# Mutating a minibinder against a bacterial phosphoesterase

The target is a bacterial phosphoesterase: MKIGIISDTHNFFDPKIPKIFKGVDHILHAGDIGQPQIIHQLESIAPVTAVLGNTDVGLHYRQTEVVKLGGRKFLVHHIVDAQRPSEVLQRRLSRENPDVVVFGHTHKPFNELIGHTLYFNPGSAGKKRFSLPRTLAILHCDAKGIRPEYFDL

The starting binder is: MGSEKELIDLYFRFAERPPFRSPEDVRRMYRRLRRRFGRRYARLFLEFLRDEYYEGERRRWLAEVLREQ

Backbone model:
Amino acid sequence: MKIGIISDTHNFFDPKIPKIFKGVDHILHAGDIGQPQIIHQLESIAPVTAVLGNTDVGLHYRQTEVVKLGGRKFLVHHIVDAQRPSEVLQRRLSRENPDVVVFGHTHKPFNELIGHTLYFNPGSAGKKRFSLPRTLAILHCDAKGIRPEYFDL
Amino acid sequence: MGSEKELIDLYFRFAERPPFRSPEDVRRMYRRLRRRFGRRYARLFLEFLRDEYYEGERRRWLAEVLREQ
Repeated sequence: MKIGIISDTHNFFDPKIPKIFKGVDHILHAGDIGQPQIIHQLESIAPVTAVLGNTDVGLHYRQTEVVKLGGRKFLVHHIVDAQRPSEVLQRRLSRENPDVVVFGHTHKPFNELIGHTLYFNPGSAGKKRFSLPRTLAILHCDAKGIRPEYFDL
Repeated sequence: MGSEKELIDLYFRFAERPPFRSPEDVRRMYRRLRRRFGRRYARLFLEFLRDEYYEGERRRWLAEVLREQ
């Protein structure tokens, strides 16, 4: 199973996205979306699960989504400090016990196993800002495990 | 001269918490950014905020100040 992971588009849909995500089974958007058109464009590629980010206004998504994909539980939430989750998030993590936590906000790729949980940030897919990299990712999930693959935009 | 890391950290702070209450606040910030980071970075800073983070009056204020520069 191939899961497209994208975040922090900030109302910019890079024309490389459809080619990179061609053939993925599902897309997770970790927030700071922009306008609803961003999600509609992603939906033309695969089913989308999206959460609100801190800059999103007037969108009808939840702040947290939990979905099962490829036999694994994914929790998607925009702002996550992987080393010190907030009290509210920590309680949700304890209840859900997800295999993967997908997040955004920092615009920095993050890929670390902490305990039994993979914490994963795909980076920012929005417009280039200064010298910051622009990235998105595919998680390859099968019986053997989860293999992240980053793509530069 | 300020570093690009310092500029980027400041940019995300402003993106998250806009400090501007008038076009004059924007002009004042532009002058400070220009002095500290140079004209090119000062313009990019305002352009990115205008295009990606700000709406309504704040977006119009950024556009106004950018036209003056």

All structures and outcomes below are computed predictions, and none has been verified by measurement.

## 1. Binder Glu52

Mutating glutamate 52 to tyrosine leaves predicted affinity about unchanged. This helix 3 residue trades a salt bridge with target Arg129 for packing against His10, His107 and Arg129, while binder Tyr53 loses its hydrogen bond to target His10. The gains and losses may cancel. The starting design remains the incumbent, the best design so far and the base for the next variant.

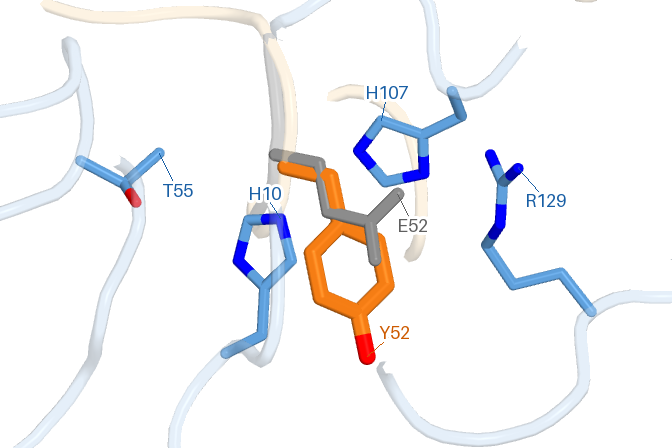
Glutamate 52 to tyrosine, with the old side chain gray, the new one orange, and target His10, Thr55, His107 and Arg129 blue. In every panel, a dashed line is a polar contact in that particular model; the text counts only contacts that most of the models share.

## 2. Binder Leu7

For leucine 7 to phenylalanine, the computed verdict is detrimental. Leu7, on helix 1, rests against target Phe130, and the variant has no reliable placement on the target. Both side chains are hydrophobic, so the ring's size or rigidity may be the problem.

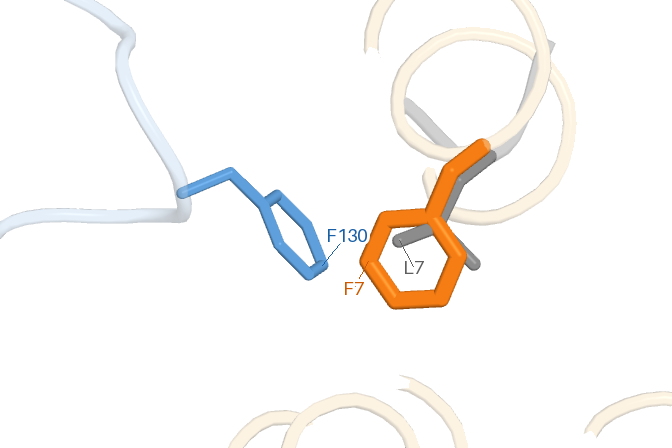
Leucine 7 to phenylalanine, beside target Phe130.

## 3. Binder Glu4 and Phe48

Glutamate 4 to alanine with phenylalanine 48 to tyrosine would seem to leave predicted affinity lower. Glu4, on helix 1, lies against target Phe130 and Ser131 and hydrogen bonds to the serine's backbone and side chain. Phe48, on helix 3, contacts target Arg129 and Phe130. Alanine cannot make those side-chain bonds, and tyrosine adds a hydroxyl that may be costly to bury. Either could explain why no dependable complex emerges.

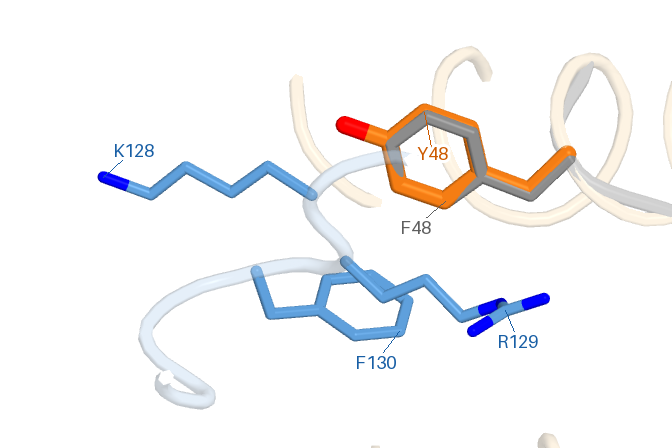
Phenylalanine 48 to tyrosine, with target Lys128, Arg129 and Phe130.

## 4. Binder Glu4 and Glu52

With glutamate 4 to tyrosine and glutamate 52 to tyrosine in place, modelled binding falls sharply, and the binder's position becomes uncertain. Tyr52 alone is roughly neutral, which points to Tyr4, at least in this pairing. A bulky ring probably cannot reproduce glutamate's hydrogen bonds to target Ser131.

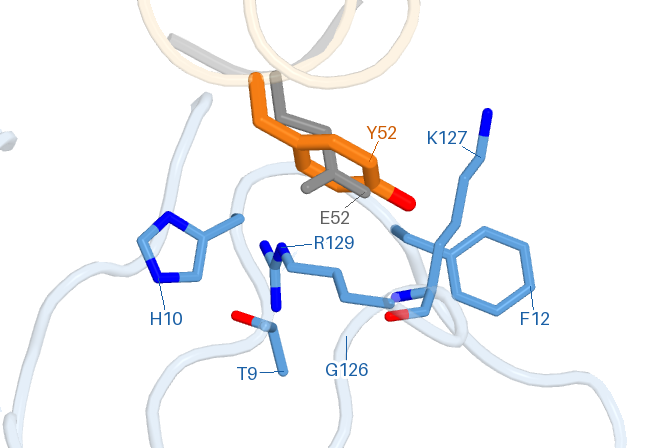
Glutamate 52 to tyrosine, among target residues including His10, Lys127 and Arg129.

## 5. Binder Glu4 and Phe12

Glutamate 4 to leucine plus phenylalanine 12 to leucine: predicted to be a far poorer binder than the incumbent. Phe12, on helix 1, normally meets target His107 and Leu132. Leucine offers less flat surface there, and at position 4 its side chain cannot hydrogen bond. There is no trustworthy bound structure, and the two effects cannot be separated.

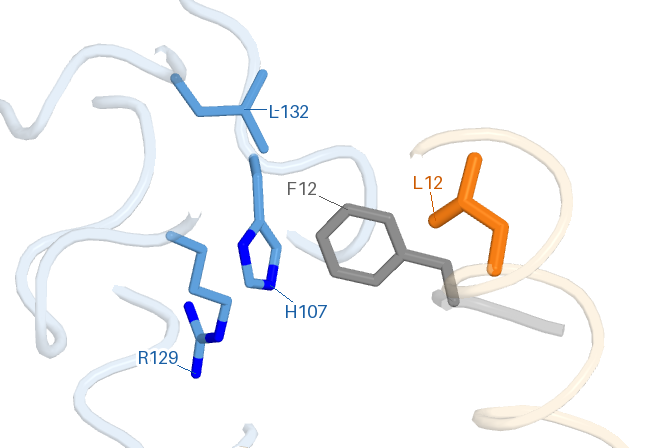
Phenylalanine 12 to leucine, near target His107, Arg129 and Leu132.

## 6. Binder Tyr11 and Phe12

Mutating tyrosine 11 to arginine and phenylalanine 12 to tyrosine greatly decreases predicted affinity, leaving no clear binding mode. In the incumbent, Tyr11 leans on target Arg129 and Phe130. Arginine would bring a like charge toward Arg129, while Tyr12 would add a polar group near target Leu132. Either or both may hurt.

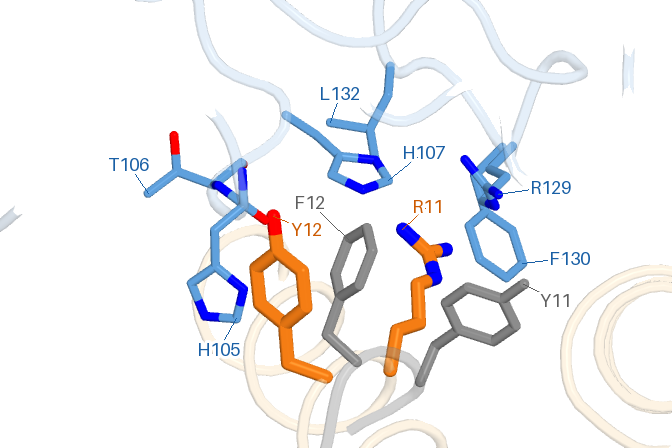
Tyrosine 11 to arginine and phenylalanine 12 to tyrosine, with target residues including His107, Arg129, Phe130 and Leu132.

## 7. Binder Glu4 and Phe12

For glutamate 4 to asparagine with phenylalanine 12 to glutamine, the computed verdict is strongly detrimental. The new contacts cannot be assigned with confidence. Asparagine may be too short to reach target Ser131, and glutamine is presumably a poor substitute for a ring against target His107 and Leu132.

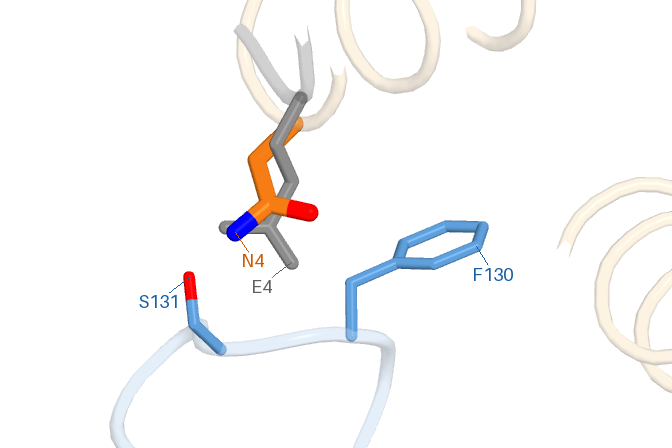
Glutamate 4 to asparagine, beside target Phe130 and Ser131.

## 8. Binder Glu4 and Ile8

Glutamate 4 to tyrosine with isoleucine 8 to valine appears to leave modelled affinity lower, with no convincing docked arrangement. Ile8, on helix 1, sits against target Phe130 and Leu132. Valine is one carbon smaller and might loosen that fit, but Tyr4 is already suspect, so valine's own effect is unknown.

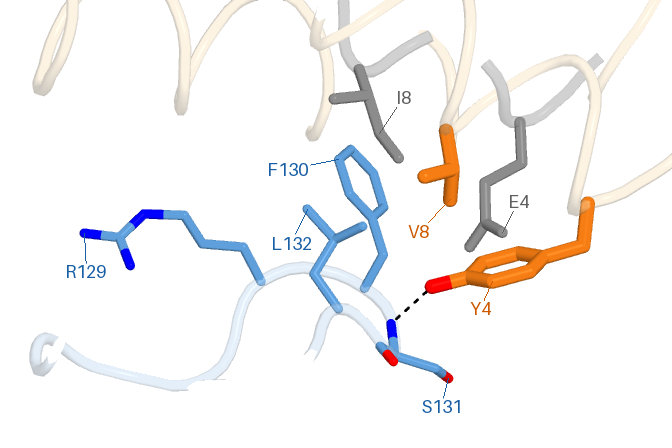
Glutamate 4 to tyrosine and isoleucine 8 to valine, along target Arg129 through Leu132.

## 9. Binder Glu4 and Leu7

With glutamate 4 to asparagine and leucine 7 to asparagine in place, predicted binding drops steeply. Both original residues touch target Phe130, and small polar amides would be expected to cover its ring poorly. The variant cannot be placed reliably, so this remains an inference about the pair.

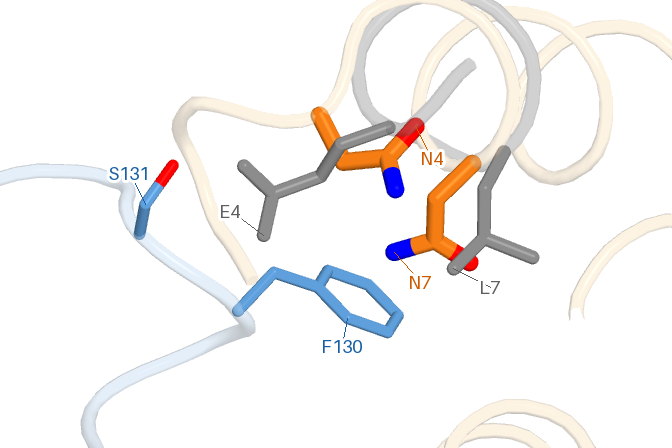
Glutamate 4 to asparagine and leucine 7 to asparagine, with target Phe130 and Ser131.

## 10. Binder Glu52

Glutamate 52 to aspartate: predicted to be a far better binder than the incumbent. Asp52 keeps the salt bridge to target Arg129 and adds both packing and a backbone hydrogen bond with target His10, although binder Tyr11 loses contact with Arg129.

Aspartate carries the same charge on a side chain one methylene shorter. That plausibly lets helix 3 settle nearer His10 with the ion pair intact, whereas tyrosine reaches His10 but gives up the charge. This variant becomes the incumbent, and Asp52 is carried forward.

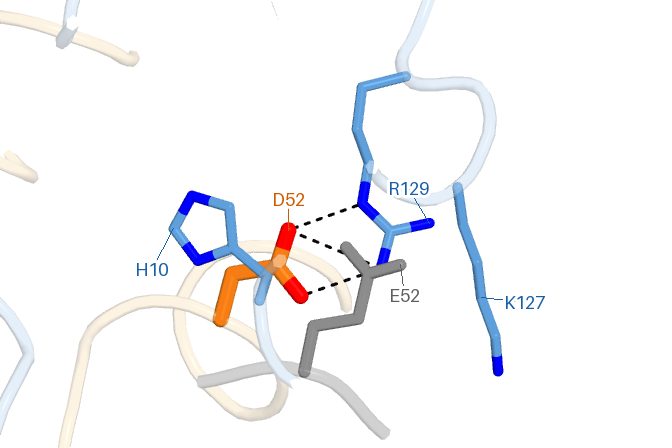
Glutamate 52 to aspartate, with target His10, Lys127 and Arg129.

## 11. Binder Glu55

Mutating glutamate 55 to leucine decreases predicted affinity relative to the new incumbent. This loop residue goes from grazing target Val57 to packing against it, and binder Tyr54 picks up target Gly34 and Gln35. However, binder Tyr41 comes off target Phe130 and binder Tyr53 off target His10. The added hydrophobic contact may come at the price of a poorer overall fit.

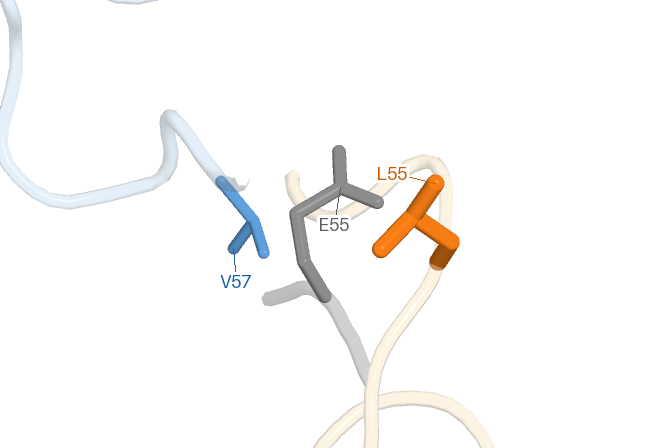
Glutamate 55 to leucine, beside target Val57.

## 12. Binder Glu16

For glutamate 16 to tyrosine, the computed verdict is essentially inconsequential. In the incumbent, this helix 1 residue touches target His105; tyrosine instead lies against target Thr106 and hydrogen bonds to its backbone. Among other shifts, binder Tyr53 gains a backbone hydrogen bond to target Asn54, while binder Asp52 loses its own to target His10. It looks like an even exchange, and the incumbent stays.

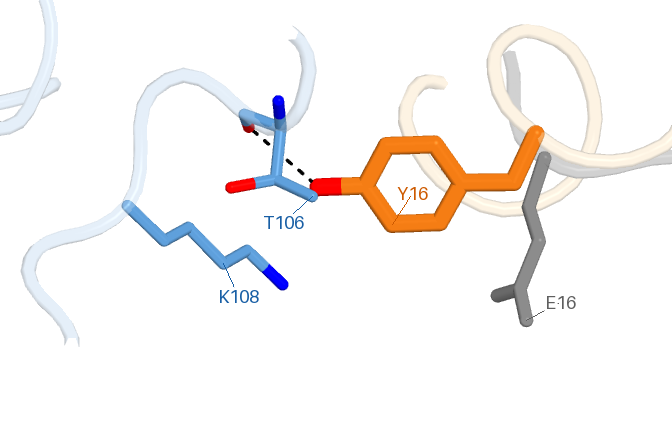
Glutamate 16 to tyrosine, near target Thr106 and Lys108.

## 13. Binder Glu16

It would seem that glutamate 16 to glutamine leaves predicted affinity lower. The neutral amide contacts target Ile79 in place of His105. New hydrogen bonds appear elsewhere, but binder Tyr41 and Tyr53 again leave target Phe130 and His10, respectively. Lost charge alone is an unlikely explanation, since tyrosine is tolerated here; the shifted fit may matter more.

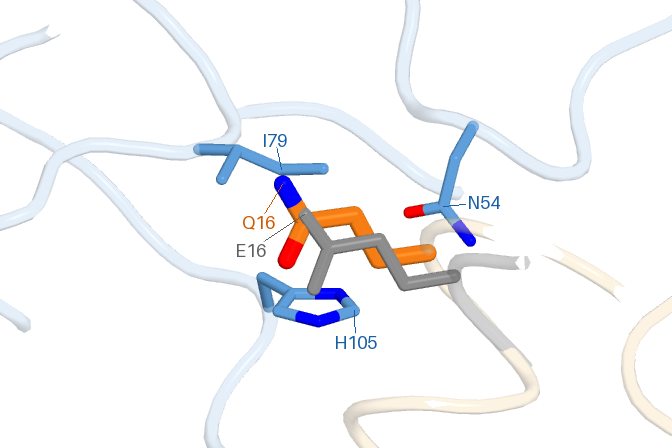
Glutamate 16 to glutamine, with target Asn54, Ile79 and His105.

## 14. Binder Asp9 and Phe48

With aspartate 9 to tyrosine and phenylalanine 48 to aspartate in place, modelled binding falls a long way, and the complex is poorly defined. Asp9, on helix 1, has no consistent target contact, whereas Phe48 covers target Arg129 and Phe130. Replacing that ring with a small acid is the likelier cause, though neither mutation is tested alone.

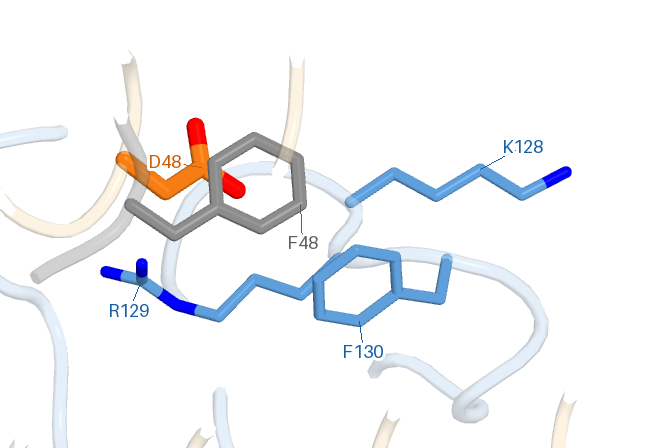
Phenylalanine 48 to aspartate, with target Lys128, Arg129 and Phe130.

## 15. Binder Ile8

Isoleucine 8 to methionine: expected to be a much poorer binder than the incumbent. Met8 still touches target Phe130 and Leu132 and adds Ser131, so its own contacts do not explain the drop. Elsewhere some packing is gained, but binder Phe12 leaves target His107, and target His10 loses its hydrogen bond with binder Asp52 and its packing with binder Tyr53. Perhaps the longer, unbranched side chain changes how the whole binder sits.

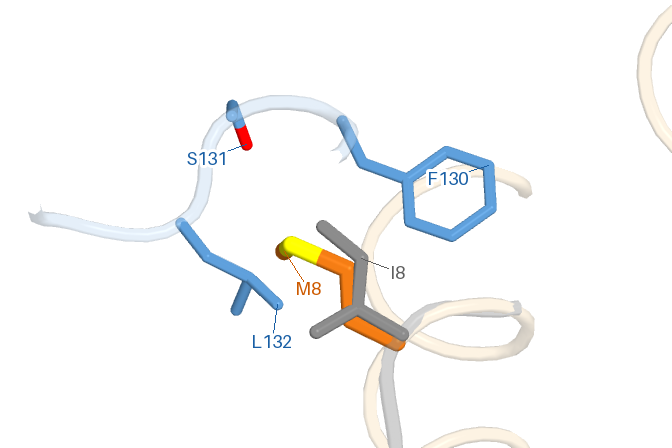
Isoleucine 8 to methionine, against target Phe130, Ser131 and Leu132.

## 16. Binder Asp51

Mutating aspartate 51 to alanine reduces predicted affinity. Asp51, on helix 3, only brushes target Arg129, and alanine makes similarly faint contact with Arg129 and His10. The rest of the interface rearranges as in variant 11. Removing a negative charge near Arg129 may also contribute.

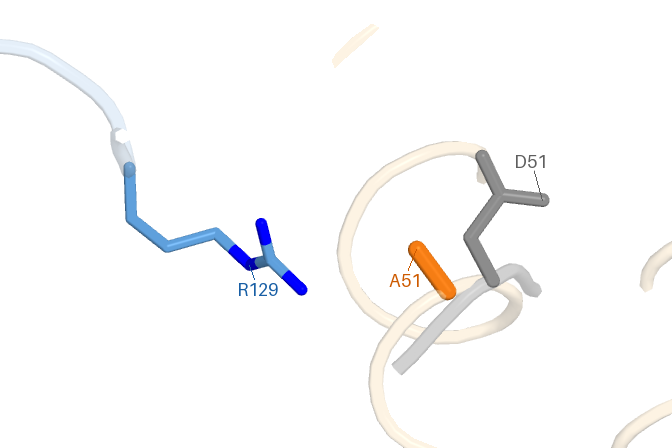
Aspartate 51 to alanine, near target Arg129.

## 17. Binder Ile8 and Asp52

For isoleucine 8 to valine with aspartate 52 to tyrosine, the computed verdict is severely detrimental, and no credible bound structure results. Tyrosine cannot keep the salt bridge to target Arg129. Since it only matches glutamate here, and aspartate far outperforms glutamate, losing Asp52 could account for much of the drop. Valine's share is unresolved.

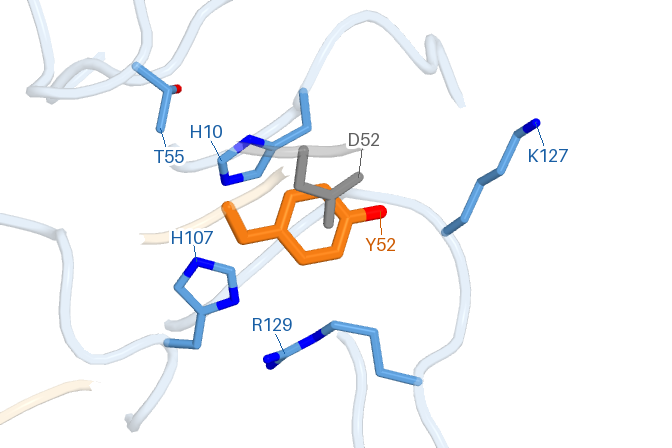
Aspartate 52 to tyrosine, among target His10, Thr55, His107, Lys127 and Arg129.

## 18. Binder Phe12 and Phe48

Phenylalanine 12 to threonine with phenylalanine 48 to glutamate appears to leave modelled affinity far lower, with the binding mode in doubt. The pair removes one ring from target Thr106, His107 and Leu132 and another from target Arg129 and Phe130. Any attraction between the new glutamate and Arg129 is apparently too little to compensate.

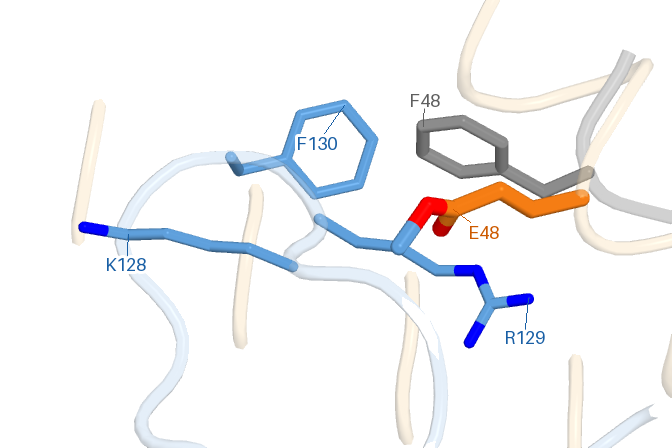
Phenylalanine 48 to glutamate, with target Lys128, Arg129 and Phe130.

## 19. Binder Phe45 and Tyr53

Phenylalanine 45 to leucine plus tyrosine 53 to phenylalanine: predicted to be a better binder than the incumbent. Both are on helix 3. Leu45 packs against target Phe130, which Phe45 hardly reaches. Tyr53 contacts target His10 and Thr55 and hydrogen bonds to His107; Phe53 instead lies against target His105 and His107 and makes a backbone hydrogen bond to Asn54.

Binder Tyr11 now hydrogen bonds to target His107 and touches Arg129 and Leu132. In exchange, binder Phe12 leaves His107, binder Tyr41 leaves Phe130, and binder Asp52 loses its hydrogen bond to His10. Leucine may fit Phe130 better, or dropping the hydroxyl may free ring 53 to move, but neither mutation can be credited alone. Both are kept.

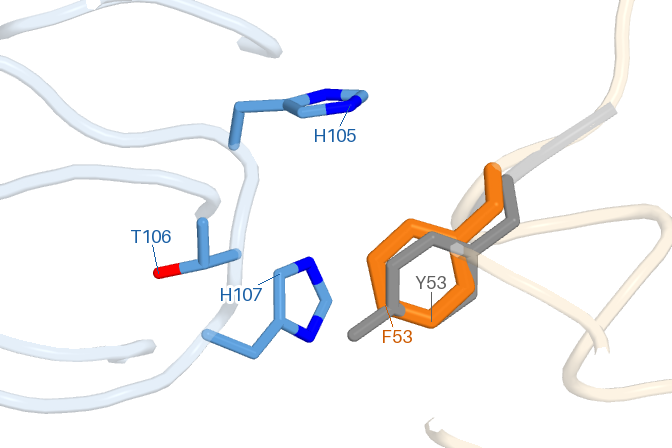
Tyrosine 53 to phenylalanine, with target His105, Thr106 and His107.

## The resulting design and what this target wants

The best design overall combines glutamate 52 to aspartate, phenylalanine 45 to leucine and tyrosine 53 to phenylalanine. It is predicted to bind far better than the start, with a confidently modelled interface.

Its sequence is: MGSEKELIDLYFRFAERPPFRSPEDVRRMYRRLRRRFGRRYARLLLEFLRDDFYEGERRRWLAEVLREQ

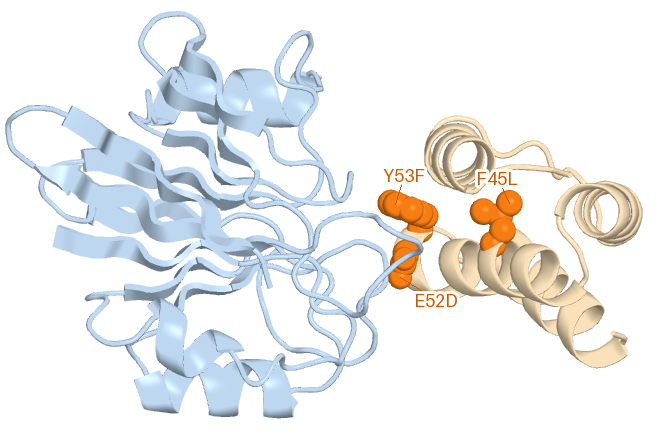
The final complex, with the target pale blue, the binder pale orange, and the side chains that differ from the start as orange spheres.

The predictions favor a binder that surrounds the target loop from Arg129 to Leu132 with well-fitted hydrophobic side chains. Binder Leu7, Ile8, Tyr11, Leu45 and Phe48 converge on target Phe130, while binder Ile8, Tyr11 and Phe12 cover target Leu132. That means aliphatic residues at 7, 8 and 45 and aromatic ones at 11, 12 and 48, plus a ring at 53 against target His105 and His107. Leu45 and Phe53 are supported only as a pair.

They also favor well-placed acids. The clearest gain comes from the short carboxylate of binder Asp52, paired with target Arg129. Binder Glu4 hydrogen bonds to target Ser131, and every variant replacing it fares worse, although each carries a second mutation.

The predictions argue against phenylalanine at binder position 7, methionine at 8, and combinations that put polar or charged residues into the hydrophobic patch. Peripheral positions deserve care too, since Gln16, Ala51 and Leu55 in the binder each lower modelled affinity. A new local contact seems worthwhile only when the rest of the interface still fits.